The starting design was a 121-residue nanobody against a low-complexity protein from an unclassified Lentisphaerota bacterium, possibly just one domain of it.

Target: MPEMKQSKMFHFLRDGKIEDFNRELQRGTAVDLENADLRGVDLRGCNLKGVSLKGAYMSYTDLRGLDLRFSNLEGASIKSAKISGAYFPENIMPEEILMSVTQGTRMRTVKHHVYEEKGKEQ

Starting nanobody: QVQLVESGGRLVQTGGSLRLSCAASGDIHGSMVIGWFRQAPGKEREFVAAISRSGDRTYYADSVAGRFTISRDNAKNTVALQMNSLKPEDTAIYYCAALGMSPHHPDDVYWGQGTQVTVSS

A model of the two together, with the target as the first chain:
């Protein structure tokens, strides 16, 4: 269930105030974006280092060029998002990205174990 | 830029088998993930199967698990979908799609034009 968070930090993103978001993040302001409704939001230029996006709804979201390597993306969905040039965490396999961007599946993380034929559930 | 061309779609009887092929050409690099998708008339496109660059990870939709097998030949830049025990509900246009990871980030998703599979009762 996408959450419309009440925090100022969330509303900065919804309102396109990316510089304000980054400034407050730099000041150490707490950020809760887990399960957040970020559908259709333009996040370009946003600093998300160390920010969890677990379960976040990011369909049609503009993620181009973002550095997401240090964000938690477990369970996030990115159907029809613009993703070219974004850096994804290494614990999300590229096939999870393909399935999520095309179909909106929730991305799963891995722990270096790779199953061949019958190792993976959906 | 990557180009994908599907082939092998045709009419088959229920219970029959069919092998689809997806040939990739153009600016191919070794990070490419390829998947199969299908769209039946009046329905949204749905995921069928995907395979990792190395071929060591495979993924299947529940509706095709155990009946379809995805494989790839990196020397030929092709991905195949072996479809066994076909049912009328497998009737659809089948598309291949690819995602390149170069080197630490995705490119755009590339789509083929599709190949028609029709399963008659």
């Amino acid at each position: 269930m996408p959450e419309m968070k009440q925090s100022k930090m969330f509303h900065f993103l919804r309102d396109g105030k990316i510089e304000d978001f980054n400034r407050e993040l730099q000041r150490g302001t707490a950020v809760d974006l887990e399960n957040a409704d970020l559908r259709g939001v333009d996040l370009r230029g946003c600093n998300l280092k160390g920010v969890s996006l677990k379960g976040a709804y990011m369909s049609y979201t503009d993620l181009r060029g973002l550095d997401l390597r240090f964000s938690n993306l477990e369970g996030a969905s990115i159907k029809s998002a613009k993703i070219s040039g974004a850096y994804f965490p290494e614990n999300i396999m590229p096939e999870e990205i393909l399935m999520s961007v095309t179909q909106g599946t929730r991305m799963r993380t891995v722990k270096h174990h790779v199953y061949e034929e019958k190792g993976k559930e959906q | 830029q990557v180009q994908l061309v599907e082939s092998g779609g045709r009419l088959v009887q229920t219970g029959g088998s069919l092998r689809l092929s997806c040939a990739a050409s153009g600016d191919i690099h070794g990070s490419m993930v390829i998947g199969w998708f299908r769209q039946a008339p009046g329905k949204e496109r749905e995921f069928v199967a995907a395979i990792s660059r190395s071929g060591d990870r495979t993924y299947y939709a529940d509706s095709v698990a155990g009946r379809f097998t995805i494989s790839r030949d990196n020397a030929k830049n092709t991905v195949a979908l072996q479809m066994n025990s076909l049912k009328p509900e497998d009737t659809a246009i089948y598309y291949c799609a690819a995602l390149g990871m170069s080197p630490h980030h995705p490119d755009d998703v590339y789509w083929g034009q599709g190949t028609q599979v029709t399963v008659s009762s």

Numbering is sequential along each chain, with no antibody scheme. All structures and binding effects here were computed rather than measured, and could be mistaken.

The nanobody covered a target helix and its neighboring loops. Binder V33, L99 and M101 met the helix around P94, I97 and L98, while R57 and Y59 engaged target E95. Framework residues F37, F47 and W111 lay farther along that helix, and CDR3 ran beside the target loop spanning I83 to F88.

Round 1 tried P106N. This CDR3 proline rested against target I83 and F88, with a backbone hydrogen bond to G85. The variant's predicted interaction lost strength against the start. Asparagine kept F88 and G85 and added a backbone bond to A86, but lost I83, suggesting that a polar amide suited this greasy spot poorly.

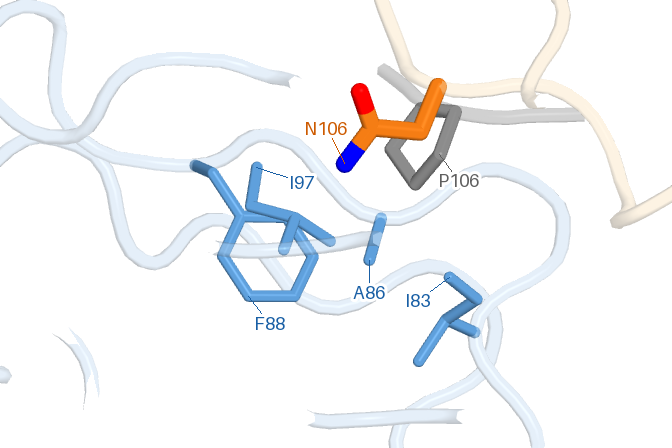
P106N near target I83, A86, F88 and I97, with the old side chain gray, the new one orange and target residues blue. Throughout, dashed lines are the polar contacts of just the one model drawn; a bond that most other predictions lack is treated as absent in the text.

Round 2 tried V33H in CDR1, where valine sat against target P94 and E95. The modelled interface was plausibly much less stable. No reliable pose emerged, though a larger, polar ring may simply have fitted badly against the helix.

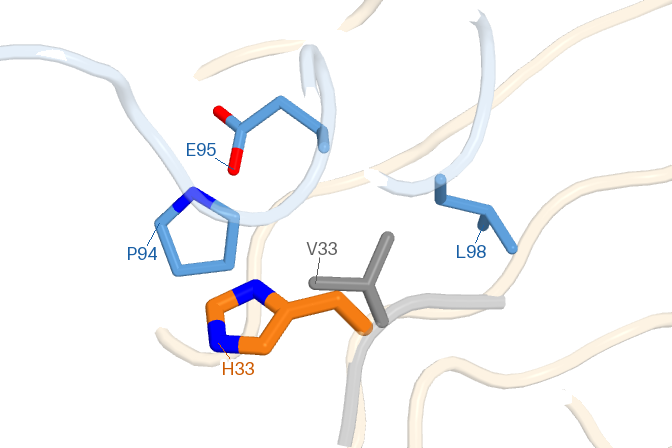
V33H with target P94, E95 and L98.

Round 3 tried R57Q in CDR2. Arginine lay against target M93 and formed a salt bridge with E95. The swap was predicted to hurt binding. The variant could not be placed with confidence, but neutral glutamine cannot form a salt bridge, which is a likely cause.

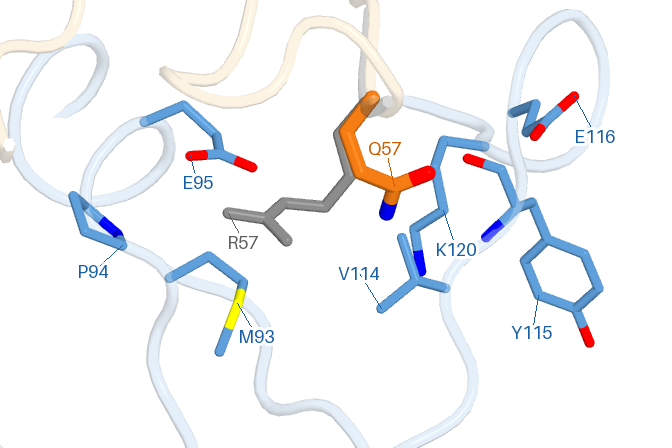
R57Q overlaid on the earlier pose, near target M93, P94 and E95.

Round 4 tried P106Q, again replacing the proline beside target I83, G85 and F88. The computed interaction lost a great deal of strength. Its geometry was uncertain, but a second amide faring poorly suggested that this site preferred a nonpolar side chain.

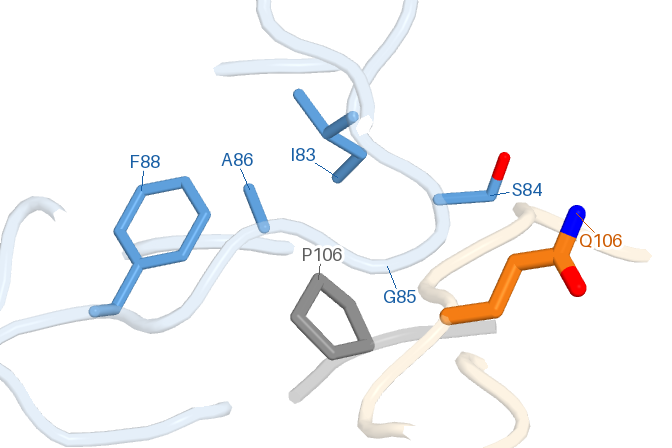
P106Q overlaid on the earlier pose, with target I83 through A86 and F88.

Round 5 combined G35I in CDR1 with D107S in CDR3. The old residues only grazed target L98 and S84, respectively. The predicted interface was plausibly less stable. The pose shifted: I35 met L98, and S107 contacted F88 and hydrogen-bonded to the G85 and A86 backbone. Meanwhile binder H105 lost G85 and Y87, and P106 traded I83 for those two. That rearrangement may have outweighed the new contacts, though neither swap could be blamed individually.

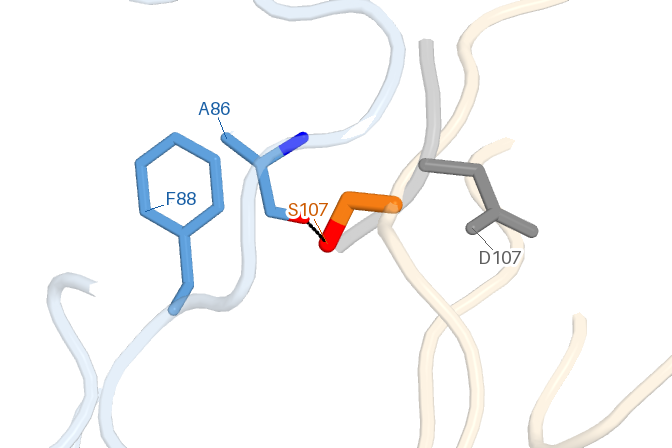
D107S beside target A86 and F88, with the old binder overlaid on the new pose.

Round 6 tried S52T, at a CDR2 serine that just brushed target E95. Binding was predicted to suffer badly. There was no dependable pose, so crowding by the extra methyl group was only a guess.

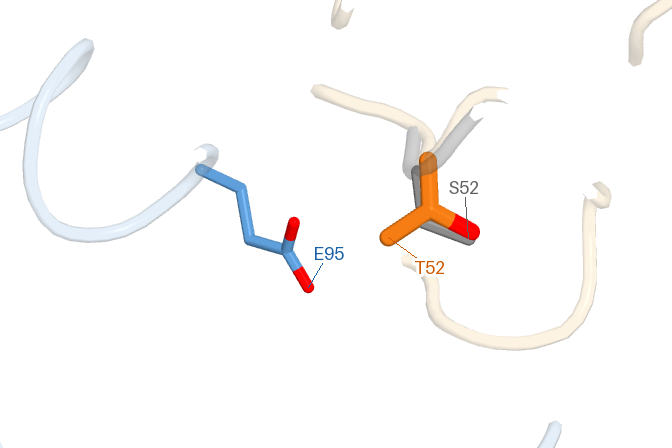
S52T overlaid on the earlier pose, beside target E95.

Round 7 tried T58G, at a CDR2 threonine with no consistent target contact. The modelled interaction weakened, and the binder's placement was uncertain. Contacts did not explain this, although glycine might have loosened the backbone between binder R57 and Y59.

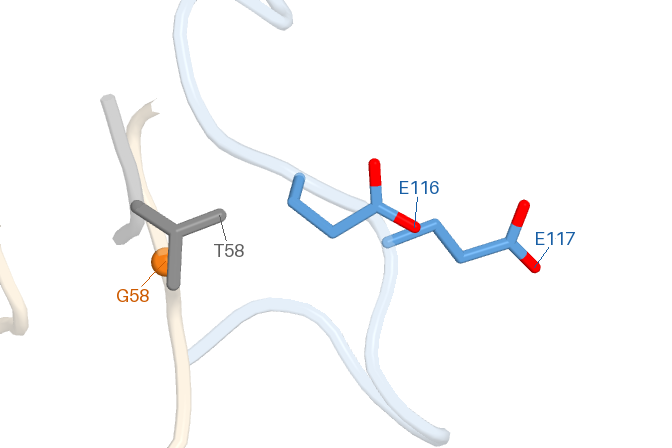
T58G with target E116 and E117.

Round 8 tried P106V, replacing the proline that touched target I83 and F88 and bonded to G85. The computed interface was plausibly far more stable, and this became the current lead. Valine kept those contacts and added a backbone bond to A86. Elsewhere, binder H104 reached target R69 and D108 hydrogen-bonded to S84, while V109 lost its packing against L98. Unlike proline, valine has a backbone NH to donate. Asparagine had also gained the A86 bond, however, so the advantage probably came from combining it with hydrophobic packing.

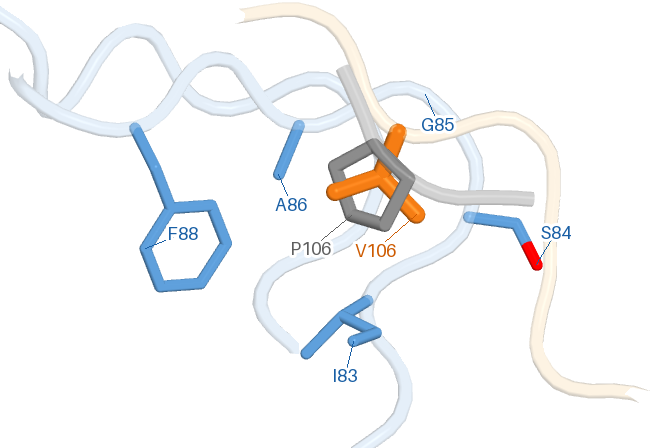
P106V with target I83 through A86 and F88.

Round 9 combined D56Y and L99H. Binder D56 sat near the like-charged target E121, and L99 nestled against P94, I97 and L98. The pair was predicted to hurt binding severely, and no trustworthy pose resulted. Putting histidine on a hydrophobic patch was a reasonable suspect, but the swaps were not tested separately.

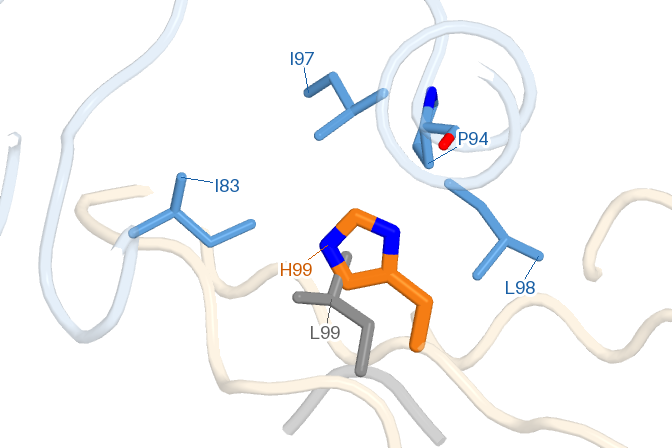
L99H with target I83, P94, I97 and L98.

Round 10 tried H104M. Histidine leaned on target R69 and shared a backbone hydrogen bond with F88. The predicted interaction kept about the strength of the current lead, which stayed in place. Methionine retained both contacts and also touched E90. The backbone bond needs no particular side chain, which may explain the tolerance.

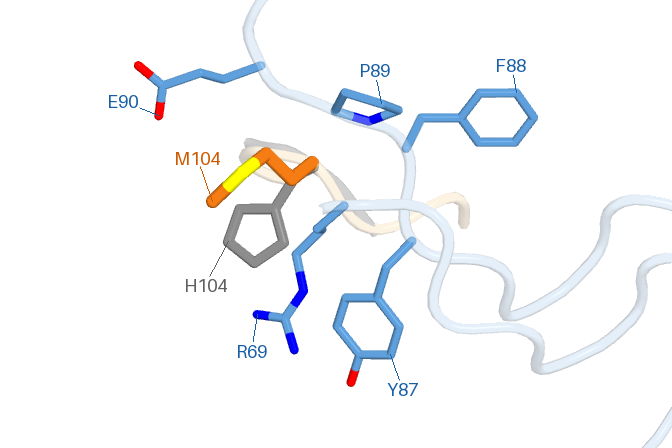
H104M with target R69 and Y87 through E90.

Round 11 tried V109W, where the CDR3 valine contacted target I83. The modelled interface was plausibly much less stable. Tryptophan reached L98, V101 and T102 instead, but the pose shifted and binder L99 lost P94. The bulky ring probably displaced the binder.

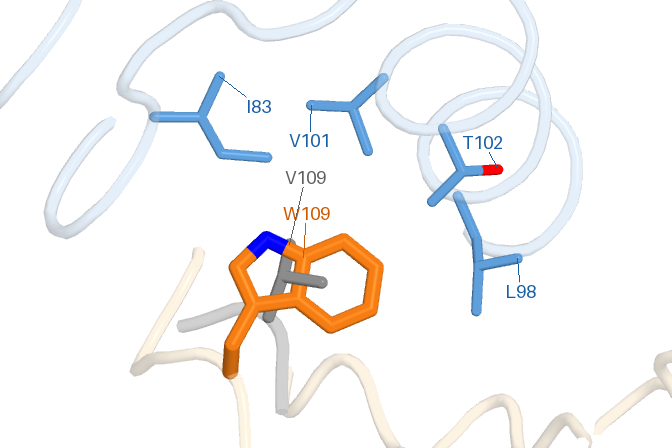
V109W with target I83, L98, V101 and T102.

Round 12 tried H105R. Histidine lay against target G85 and Y87 and hydrogen-bonded to the G85 backbone. The swap was predicted to help binding and joined P106V in the current lead. Arginine stayed against both residues without that hydrogen bond. Contacts alone did not explain the gain, though arginine can interact favorably with a tyrosine ring.

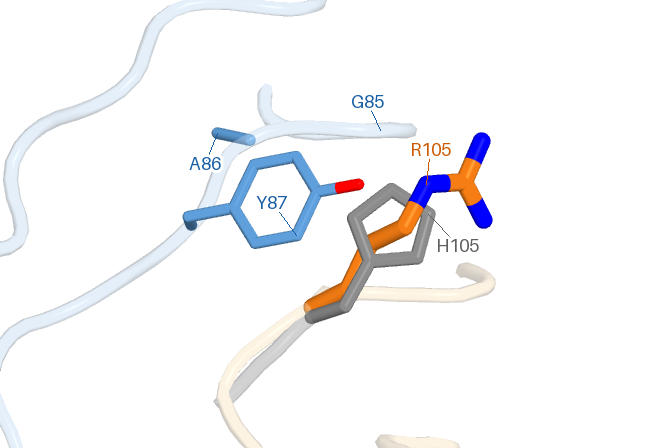
H105R with target G85, A86 and Y87.

Round 13 tried V109A. In the current lead, valine only lightly touched target I83, L98 and V101. The computed interaction lost much of its strength. Alanine made no lasting contact, and binder D108 lost its bond to S84. Taken with the tryptophan result, this suggested that valine was a well-sized spacer supporting CDR3.

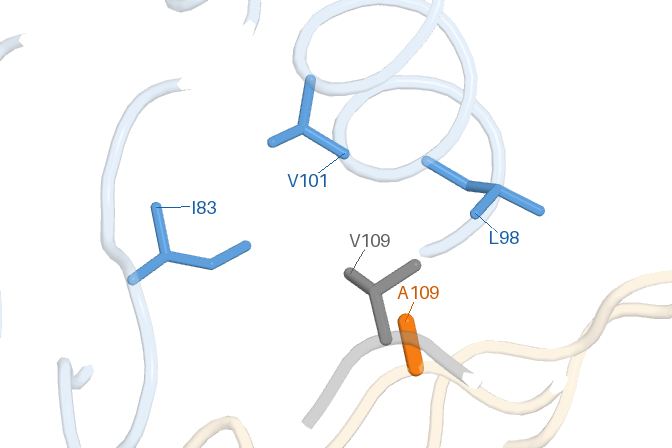
V109A with target I83, L98 and V101.

Round 14 paired I34V with V109A. Binder I34 skimmed target L98, and V109 skimmed I83, L98 and V101. The predicted interface was plausibly far less stable than the current lead's. V34 still skimmed L98, A109 again lacked steady contact, and binder L99 lost P94. V109A alone had caused a large drop, so I34V evidently offered no rescue.

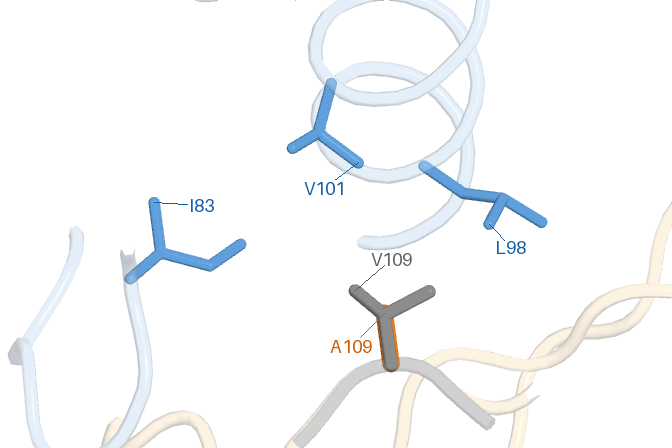
V109A, from the paired swap, with target I83, L98 and V101.

Round 15 combined P103G and H104R. Binder P103 had no regular target contact, while H104 touched R69, hydrogen-bonded to E90 and shared a backbone bond with F88. The pair was predicted to help binding and was kept. G103 made no steady contact either. R104 still lay against R69 and E90 and held the F88 backbone bond, trading the E90 hydrogen bond for bonds to the backbone of F88, P89 and I92. Arginine is well suited to donating to backbone carbonyls, and glycine may have let the loop adjust, but their contributions were not separated.

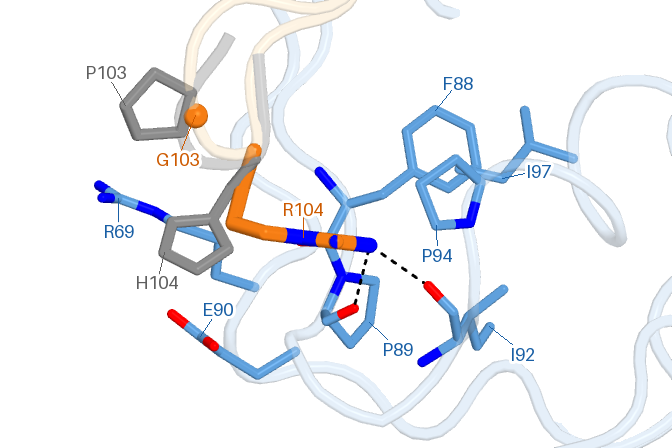
H104R and P103G with target R69, F88, P89, E90 and I92.

The best design overall carried P103G, H104R, H105R and P106V. Its predicted binding was far better than the start's, with a confidently modelled interface.

Final nanobody: QVQLVESGGRLVQTGGSLRLSCAASGDIHGSMVIGWFRQAPGKEREFVAAISRSGDRTYYADSVAGRFTISRDNAKNTVALQMNSLKPEDTAIYYCAALGMSGRRVDDVYWGQGTQVTVSS

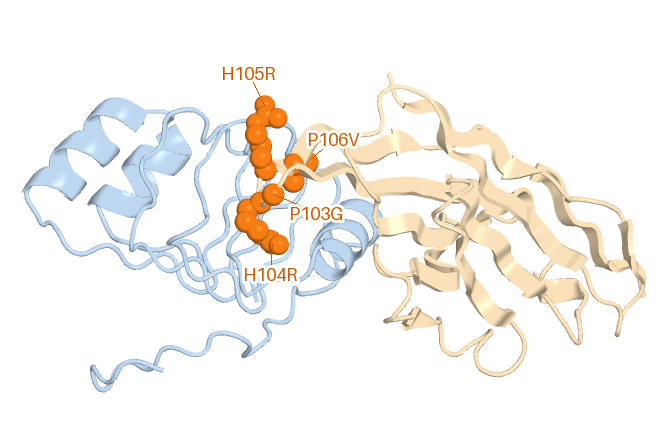
The final complex, with the target pale blue, the binder pale orange and the changed side chains as orange spheres.

Against this target, the predictions favor a binder that holds both the helix and the preceding loop. On the helix, they favor keeping nonpolar V33, L99 and M101 around target P94, I97 and L98, with positive R57 and hydrogen-bonding Y59 at target E95. The aromatics F37, F47 and W111 covered target M99, T102 and Q103, but were never varied.

Along the loop, they favor a compact hydrophobic residue at binder 106 that meets target I83 and F88 while its backbone pairs with G85 and A86. Arginine was preferred at 105, beside target Y87, and at 104 when accompanied by G103. Position 109 did best with valine, rather than something much larger or smaller. The predictions argue against amides at 106, histidine at 33 and losing the charge at 57, and they advise caution even at S52 and T58, which had little direct contact with the target.